Nanobody designs against a MucR family transcriptional regulator

Target, a MucR family regulator from Rhodobacterales (possibly a single domain of it): MSGTGAGDGSGRGLRPRPAVPVETSVTPDYIICLETGRKLVLLRRHLRERLNLTPEEYRRKWGLPPEYPMAAPNYARKRAQIYP

Starting binder, a 125-residue nanobody: DVQLVESGGGSVQAGGSLRLSCAASGKTLSDYAMGWFRQAPGKEREGVAAGAFLIGRTYYADSVKGRFTVSLDNAENTVYLQMNSLKPEDTALYYCAAREPGGSKIFEGLSDYYWGQGTQVTVSS

The two are predicted to dock like this:
């Protein structure tokens, strides 16, 4: 675990409210960006192009696990079949 | 519709362990938000443990944290609830439930869930 557990709000205070609850932000067909509320297939691209954020910065900002996807699961699974 | 079948319930002494299983037919469980709920006599149904497997998060009621673990076996299309250090107050009818993601928060919106029939867990002192 990088950085220990210090990102749990210790000393830094309040995290902004996400556009939707984290647990409802991913479906097989889309991800909702917690910053903008946009439904997307390619979250990584949106973060880079609209928000100038890396996936790691985004996950850290929102307290997301490292497994949190950067593309809709169905898209990622289909791509994995093409590029093993 | 998803159909869910629970198994693994039974009687055990306090301090013991049980593993509940929830199998589905026709639908891939990894695409659902999966939860375990329980209902003791005279009490309302309450959320116990849940998996939002698409985002890599699990959720637990405070009363079971550190004792219960929810997991998914994709190959068997089965969700498990491992229950350790069982206490008499864990006695209840346990239900497996699934709902489509993107709706209500975990443990909320109970009308959105597809429910199993329940499996009884009894913990004696």
């Amino acid at each position: 675990m990088s950085g220990t557990g210090a990102g749990d709000g210790s000393g830094r205070g309040l995290r902004p409210r996400p556009a939707v609850p984290v647990e409802t932000s991913v479906t097989p067909d889309y991800i909702i960006c917690l910053e903008t509320g946009r439904k997307l297939v390619l979250l990584r691209r949106h973060l880079r192009e609209r928000l100038n954020l890396t996936p790691e910065e985004y996950r850290r900002k929102w307290g997301l696990p490292p497994e949190y996807p950067m593309a809709a699961p169905n898209y990622a699974r289909k791509r994995a079949q093409i590029y093993p | 519709d998803v159909q869910l079948v629970e198994s693994g319930g039974g009687s055990v002494q306090a301090g013991g362990s049980l593993r509940l299983s929830c199998a589905a037919s026709g639908k891939t469980l990894s695409d659902y938000a999966m939860g375990w709920f329980r209902q003791a006599p005279g009490k309302e149904r309450e959320g116990v443990a849940a998996g939002a497997f698409l985002i890599g998060r699990t959720y637990y009621a405070d009363s079971v944290k550190g004792r219960f673990t929810v997991s998914l076996d994709n190959a068997e299309n089965t969700v498990y609830l491992q229950m350790n250090s069982l206490k008499p107050e864990d006695t209840a009818l346990y239900y497996c439930a699934a709902r489509e993601p993107g709706g209500s928060k975990i443990f909320e919106g109970l009308s959105d869930y597809y429910w199993g029939q329940g499996t009884q867990v009894t913990v004696s002192s």

The site consists mostly of target loops, chiefly the stretch from Val20 to Tyr30 and another between Gly63 and Pro69, with Pro73 and Arg77 in helical structure alongside. Residues are numbered sequentially along each chain, with no antibody numbering scheme. All structures and outcomes here are computational predictions, untested by experiment.

In the starting binder, Asp31 of CDR1 lies against target Pro28 and forms a salt bridge with Arg77. In CDR2, Leu54 covers target Val26, Thr27, Pro28 and Pro73, while Ile55 meets Val22, Glu23, Val26 and Tyr68. Binder Arg57 reaches target Val22, Gly63 and Pro65, and binder Tyr59 rests on Glu23. CDR3 runs past target Pro21, Glu23 and Thr27. Each trial makes changes to the binder and is compared with the parent, the best design up to that point.

Trial 1. G102Q+G103I+I106Y, all in CDR3, is inferior to the parent by the score. In the parent, both glycines graze target Thr24, Gly102 also brushes Thr27, and Ile106 rests on Glu23. The variant has no reliable pose. Larger side chains may crowd this close approach, but the three effects cannot be separated.

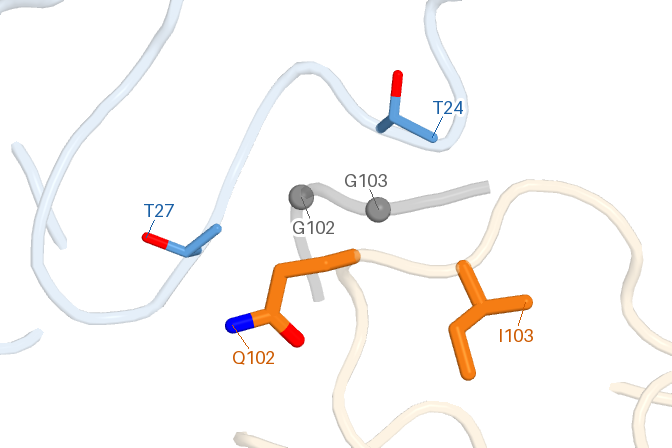
G102Q and G103I beside target Thr24 and Thr27, with old side chains in gray, new ones in orange and target residues in blue. In every panel, a dashed line is a polar contact in that particular model; the text counts only contacts that most of the models share.

Trial 2. R57Y+I106S also scores as inferior. The parent's Arg57 lies against target Val22 and Pro65 and hydrogen bonds to the Gly63 backbone, while Ile106 contacts Glu23. The changes trade a flexible cation for a rigid ring and a hydrophobic side chain for a small polar one. The variant cannot be placed with confidence, and either change could be responsible.

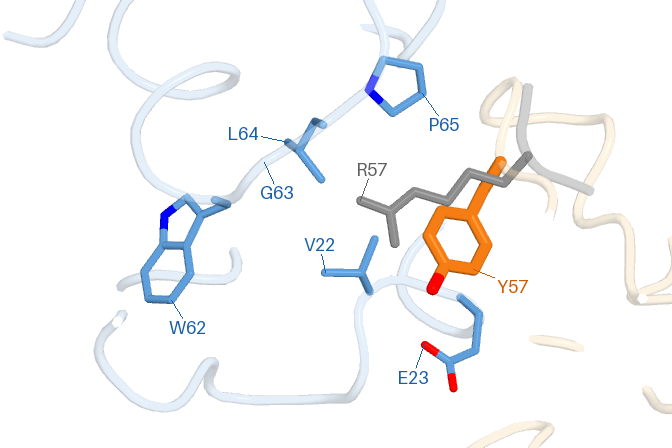
R57Y with target Val22, Glu23 and Trp62 through Pro65.

Trial 3. D31R, in CDR1, is far inferior by the score. Asp31 sits against target Pro28 and pairs with Arg77, and no dependable pose emerges once it is replaced. Arginine would put a positive charge opposite another, so this single change suggests that the salt bridge helps anchor the binder.

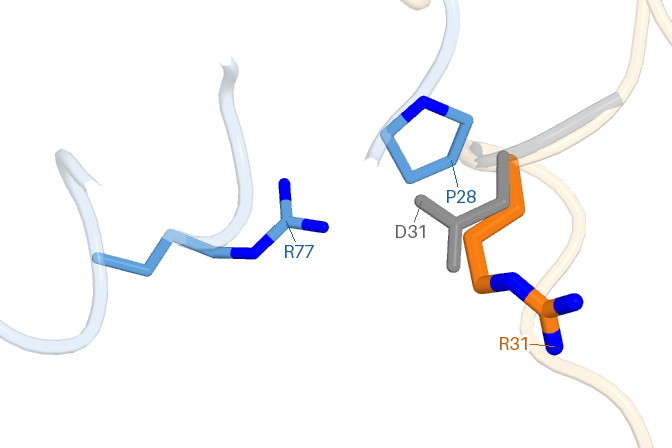
D31R near target Pro28 and Arg77, with the variant laid onto the parent's pose.

Trial 4. With A33I in CDR1, the design is superior by the score and becomes the parent. Ala33 has no consistent contact with the target, whereas Ile33 just reaches Glu23. So faint a contact hardly explains the gain, though the larger hydrophobic side chain may fill space or steady the neighboring loops.

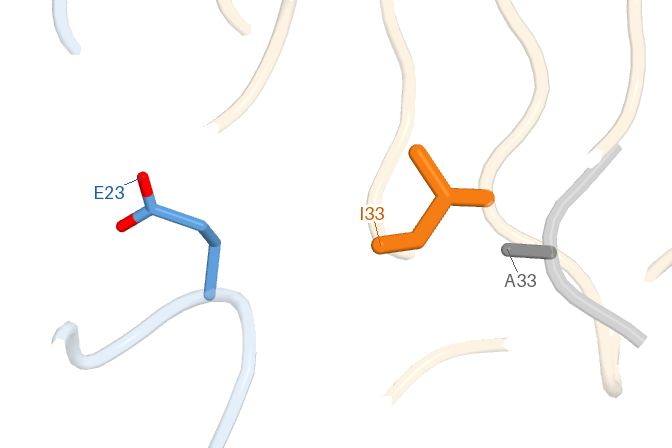
A33I next to target Glu23.

Trial 5. K105A, in CDR3, is level with the parent by the score and is not kept. Lys105 leans on target Pro21, while alanine only skims Glu23. Neither the lysine's charge nor its contact with the proline appears to matter much.

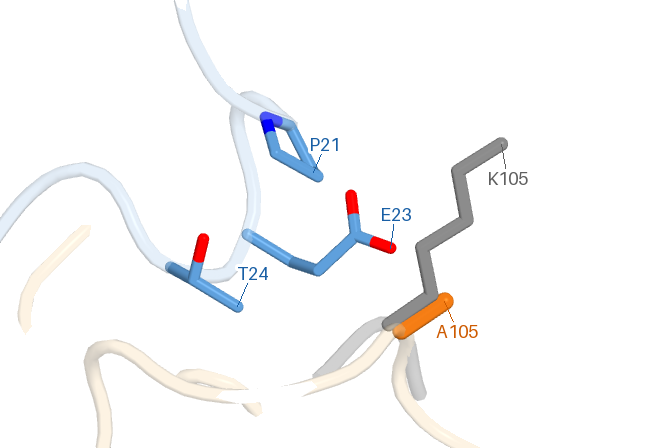
K105A with target Pro21, Glu23 and Thr24.

Trial 6. S30R+G56H+I106L, one change in each CDR, is superior by the score, and all three carry forward. Gly56 only brushes target Pro65 and Glu67, whereas His56 settles against Glu67, a reasonable partner for a polar ring that can take up a proton. Leu106 keeps the side-chain contact with Glu23 but lacks the backbone hydrogen bond that Ile106 makes in the parent. Ser30 has no lasting contact, and Arg30 brings a like charge near target Arg77. The histidine is a plausible source of the gain, but it is not tested alone.

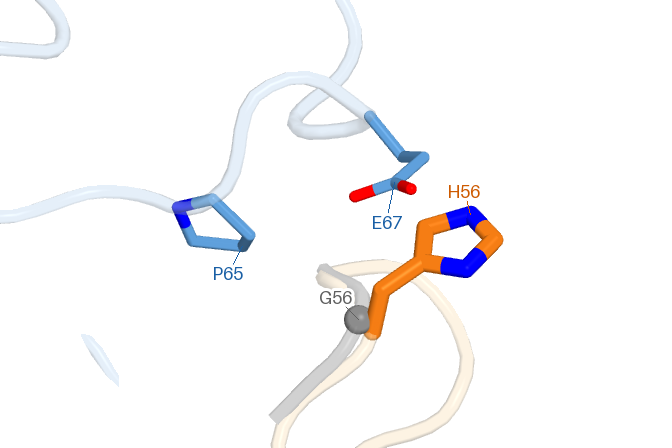
G56H beside target Pro65 and Glu67.

Trial 7. L54W+H56R+L106A comes out far inferior, with no trustworthy pose. In the parent, Leu54 fits against target Val26, Thr27, Pro28 and Pro73, His56 against Glu67, and Leu106 against Glu23. Tryptophan may be too large for the leucine's mostly nonpolar patch, although the other two contacts are disturbed at the same time.

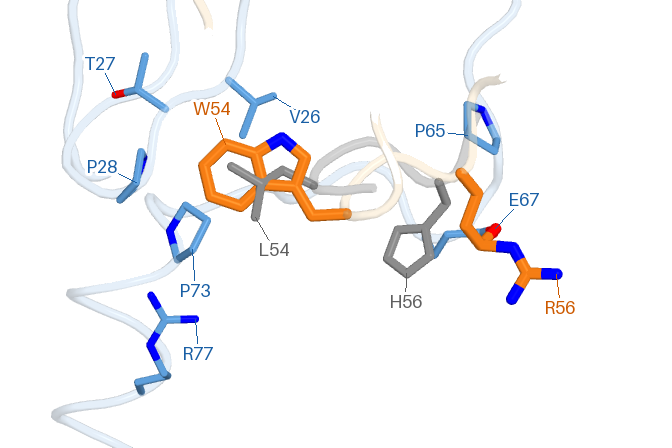
L54W and H56R among target Val26, Thr27, Pro28, Pro65, Glu67, Pro73 and Arg77.

Trial 8. The score rates D31Y+R57G+L106G far inferior. These changes remove the acid that pairs with target Arg77, the arginine that reaches Gly63 and Pro65, and the leucine on Glu23. The variant's position on the target is uncertain. The result agrees with trial 3 on Asp31, but the two glycines could also contribute.

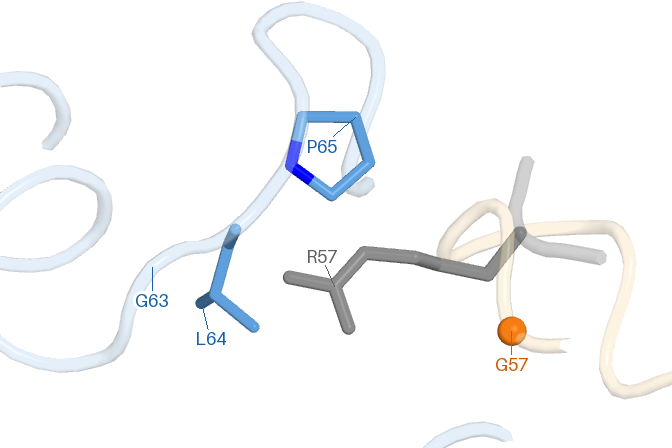
R57G with target Gly63, Leu64 and Pro65.

Trial 9. R57Y on its own is inferior by the score. Binder Arg57 contacts target Pro65 and hydrogen bonds to the Gly63 backbone. Tyr57 gives up both and lies against Glu23 instead, and a new backbone hydrogen bond from binder Leu106 to Glu23 does not compensate. A long, flexible cation seems better suited than an aromatic ring to reaching the Pro65 loop.

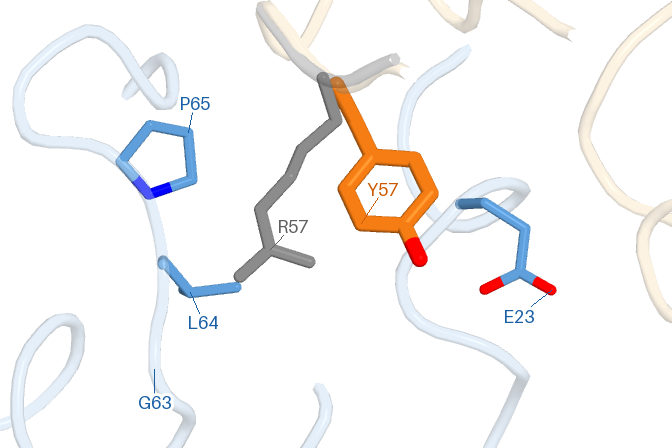
R57Y with target Glu23, Gly63, Leu64 and Pro65.

Trial 10. R30Y+Y59K+G102S is inferior to the parent by the score. Tyr30 on the binder removes the like charge near target Arg77 and makes only a glancing contact there. Lys59 loses the tyrosine's contact with Glu23, despite having the complementary charge. Ser102 merely grazes target Thr27 and Tyr30, without the main-chain hydrogen bond that Gly102 makes to Thr24. Binder Arg57 also slips off Pro65. These losses probably outweigh any electrostatic relief, though their shares are unknown.

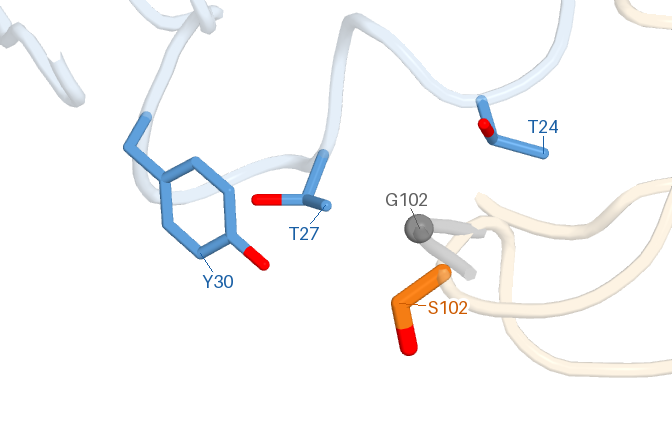
G102S near target Thr24, Thr27 and Tyr30.

Trial 11. S104G, in CDR3, proves superior by the score and gives the next parent. Ser104 only skims target Thr24, whereas Gly104 hydrogen bonds to it through the backbone. Binder Gly103 also gains a main-chain hydrogen bond with Thr24, and Pro101 now reaches Val26. Glycine allows backbone angles that other residues disfavor, which probably lets the loop lie closer to the target.

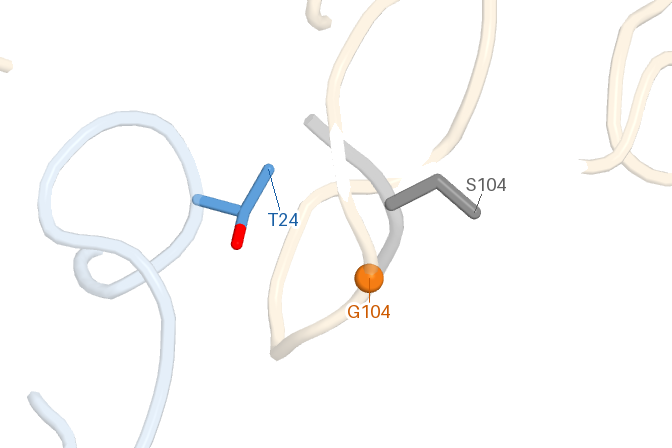
S104G beside target Thr24.

Trial 12. R30S+R57E+G104R is far inferior by the score and yields no convincing pose. Serine removes the like charge near target Arg77, and glutamate reverses the charge of the residue that reaches Gly63 and Pro65. Arginine adds bulk where Gly104 bonds to Thr24. The last two changes are the likelier causes, since earlier parents dock with Ser30.

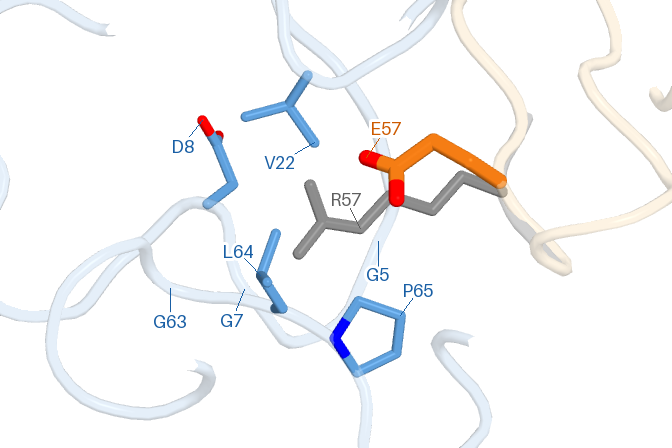
R57E, with the variant laid onto the parent's pose, among target Gly5, Gly7, Asp8, Val22 and Gly63 through Pro65.

Trial 13. By the score, F107L in CDR3 is inferior. Phe107 rests on target Met1, and the smaller leucine makes no persistent target contact. Met1 ends a glycine-rich tail that is probably mobile, so this contact is a weak explanation. The ring might also support the shape of CDR3.

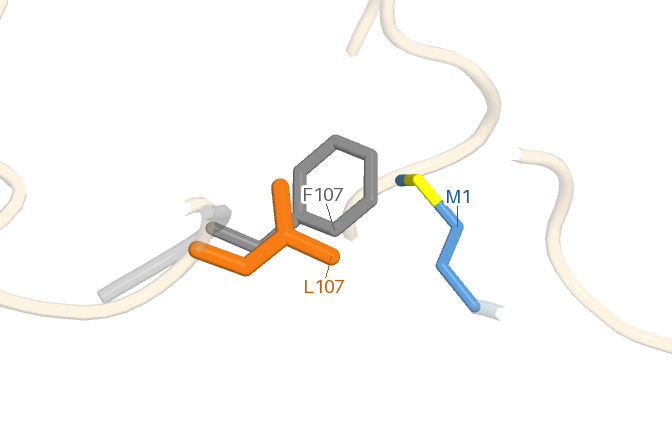
F107L with target Met1.

Trial 14. D31Y+I55K+G103S scores as far inferior, and its pose is unresolved. Tyrosine cannot keep the salt bridge from Asp31 to target Arg77. Lysine puts a charge where Ile55 nestles among Val22, Glu23, Val26 and Tyr68. Serine may hinder the main-chain bond between Gly103 and Thr24. Any of the three could be costly.

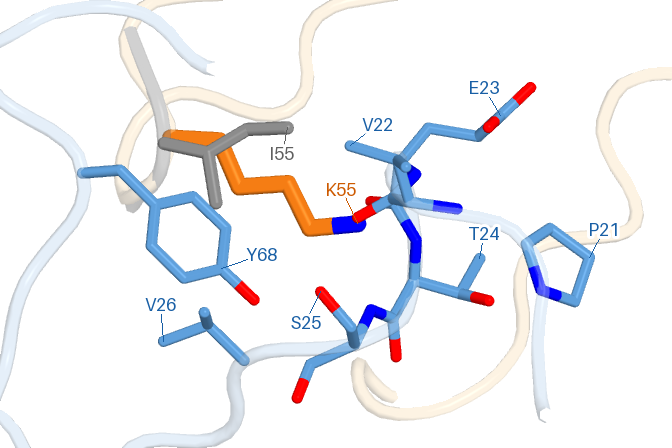
I55K, with the variant laid onto the parent's pose, among target Pro21 through Val26 and Tyr68.

Trial 15. R57K+P101G is superior by the score, and both changes are kept. Lys57 retains the positive charge and the contact with target Pro65 but not the hydrogen bond to Gly63, so that bond appears dispensable. Pro101 sits against Val26 and Thr27, whereas Gly101 lightly touches target Thr24, Val26, Thr27 and Tyr30. The thinner contacts do not explain the gain. Extra freedom in CDR3 may help, but neither change is isolated.

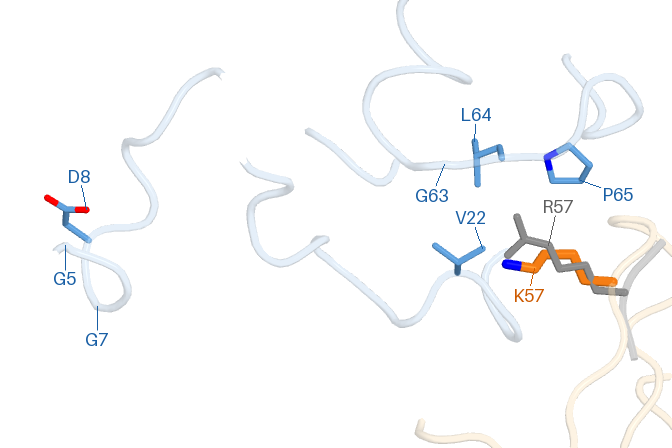
R57K among target Gly5, Gly7, Asp8, Val22 and Gly63 through Pro65.

Trial 16. G101T is inferior to the parent by the score. In place of the glycine's light contacts, Thr101 hydrogen bonds to the backbone of target Val26 and presses against Thr27. The contacts alone would suggest an improvement. Threonine, like proline, restricts the backbone, which may matter more here than added contact.

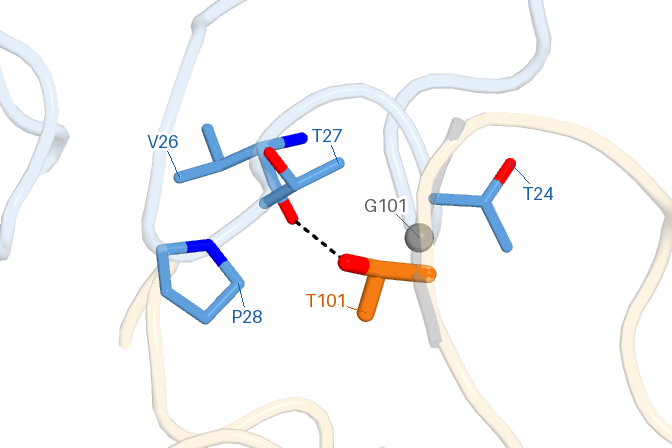
G101T with target Thr24, Val26, Thr27 and Pro28.

The best design overall comes from trial 15 and carries S30R+A33I+G56H+R57K+P101G+S104G+I106L. It is far superior to the start by the score, and its interface is predicted with confidence.

Final binder: DVQLVESGGGSVQAGGSLRLSCAASGKTLRDYIMGWFRQAPGKEREGVAAGAFLIHKTYYADSVKGRFTVSLDNAENTVYLQMNSLKPEDTALYYCAAREGGGGKLFEGLSDYYWGQGTQVTVSS

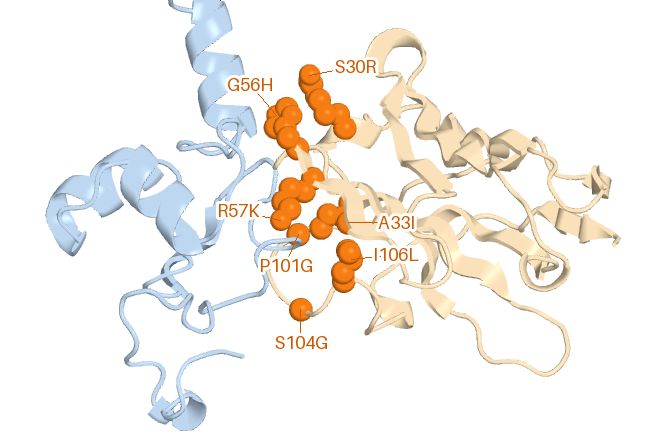
The whole final complex, with the target in pale blue, the binder in pale orange and side chains that differ from the start as orange spheres.

For this target, the predictions favor an acid at binder position 31 facing target Arg77, and glycines at 101 to 104. The backbones of Gly102, Gly103 and Gly104 all hydrogen bond to target Thr24, and binder Ile33 rests against the same residue. Aliphatic Leu54 and Ile55 cover the patch running from target Val22 to Pro28, along with Tyr68 and Pro73, although both are changed only in combinations.

Around that core, the predictions favor a flexible cation at binder position 57 against target Pro65, and Phe over Leu at 107. The best design also has His56 on target Glu67, with Tyr59 and Leu106 on Glu23. Position 105 tolerates alanine. Binder Arg30 is tolerated near target Arg77, with no evidence that it helps.

The clearest things to avoid are arginine at 31, tyrosine at 57, and threonine at 101 or serine at 104 in place of glycine. On weaker evidence from combined changes, the predictions also disfavor side chains at 102 and 103, extra bulk at 54, a charge at 55, lysine at 59, glycine or an acid at 57, and very small residues at 106.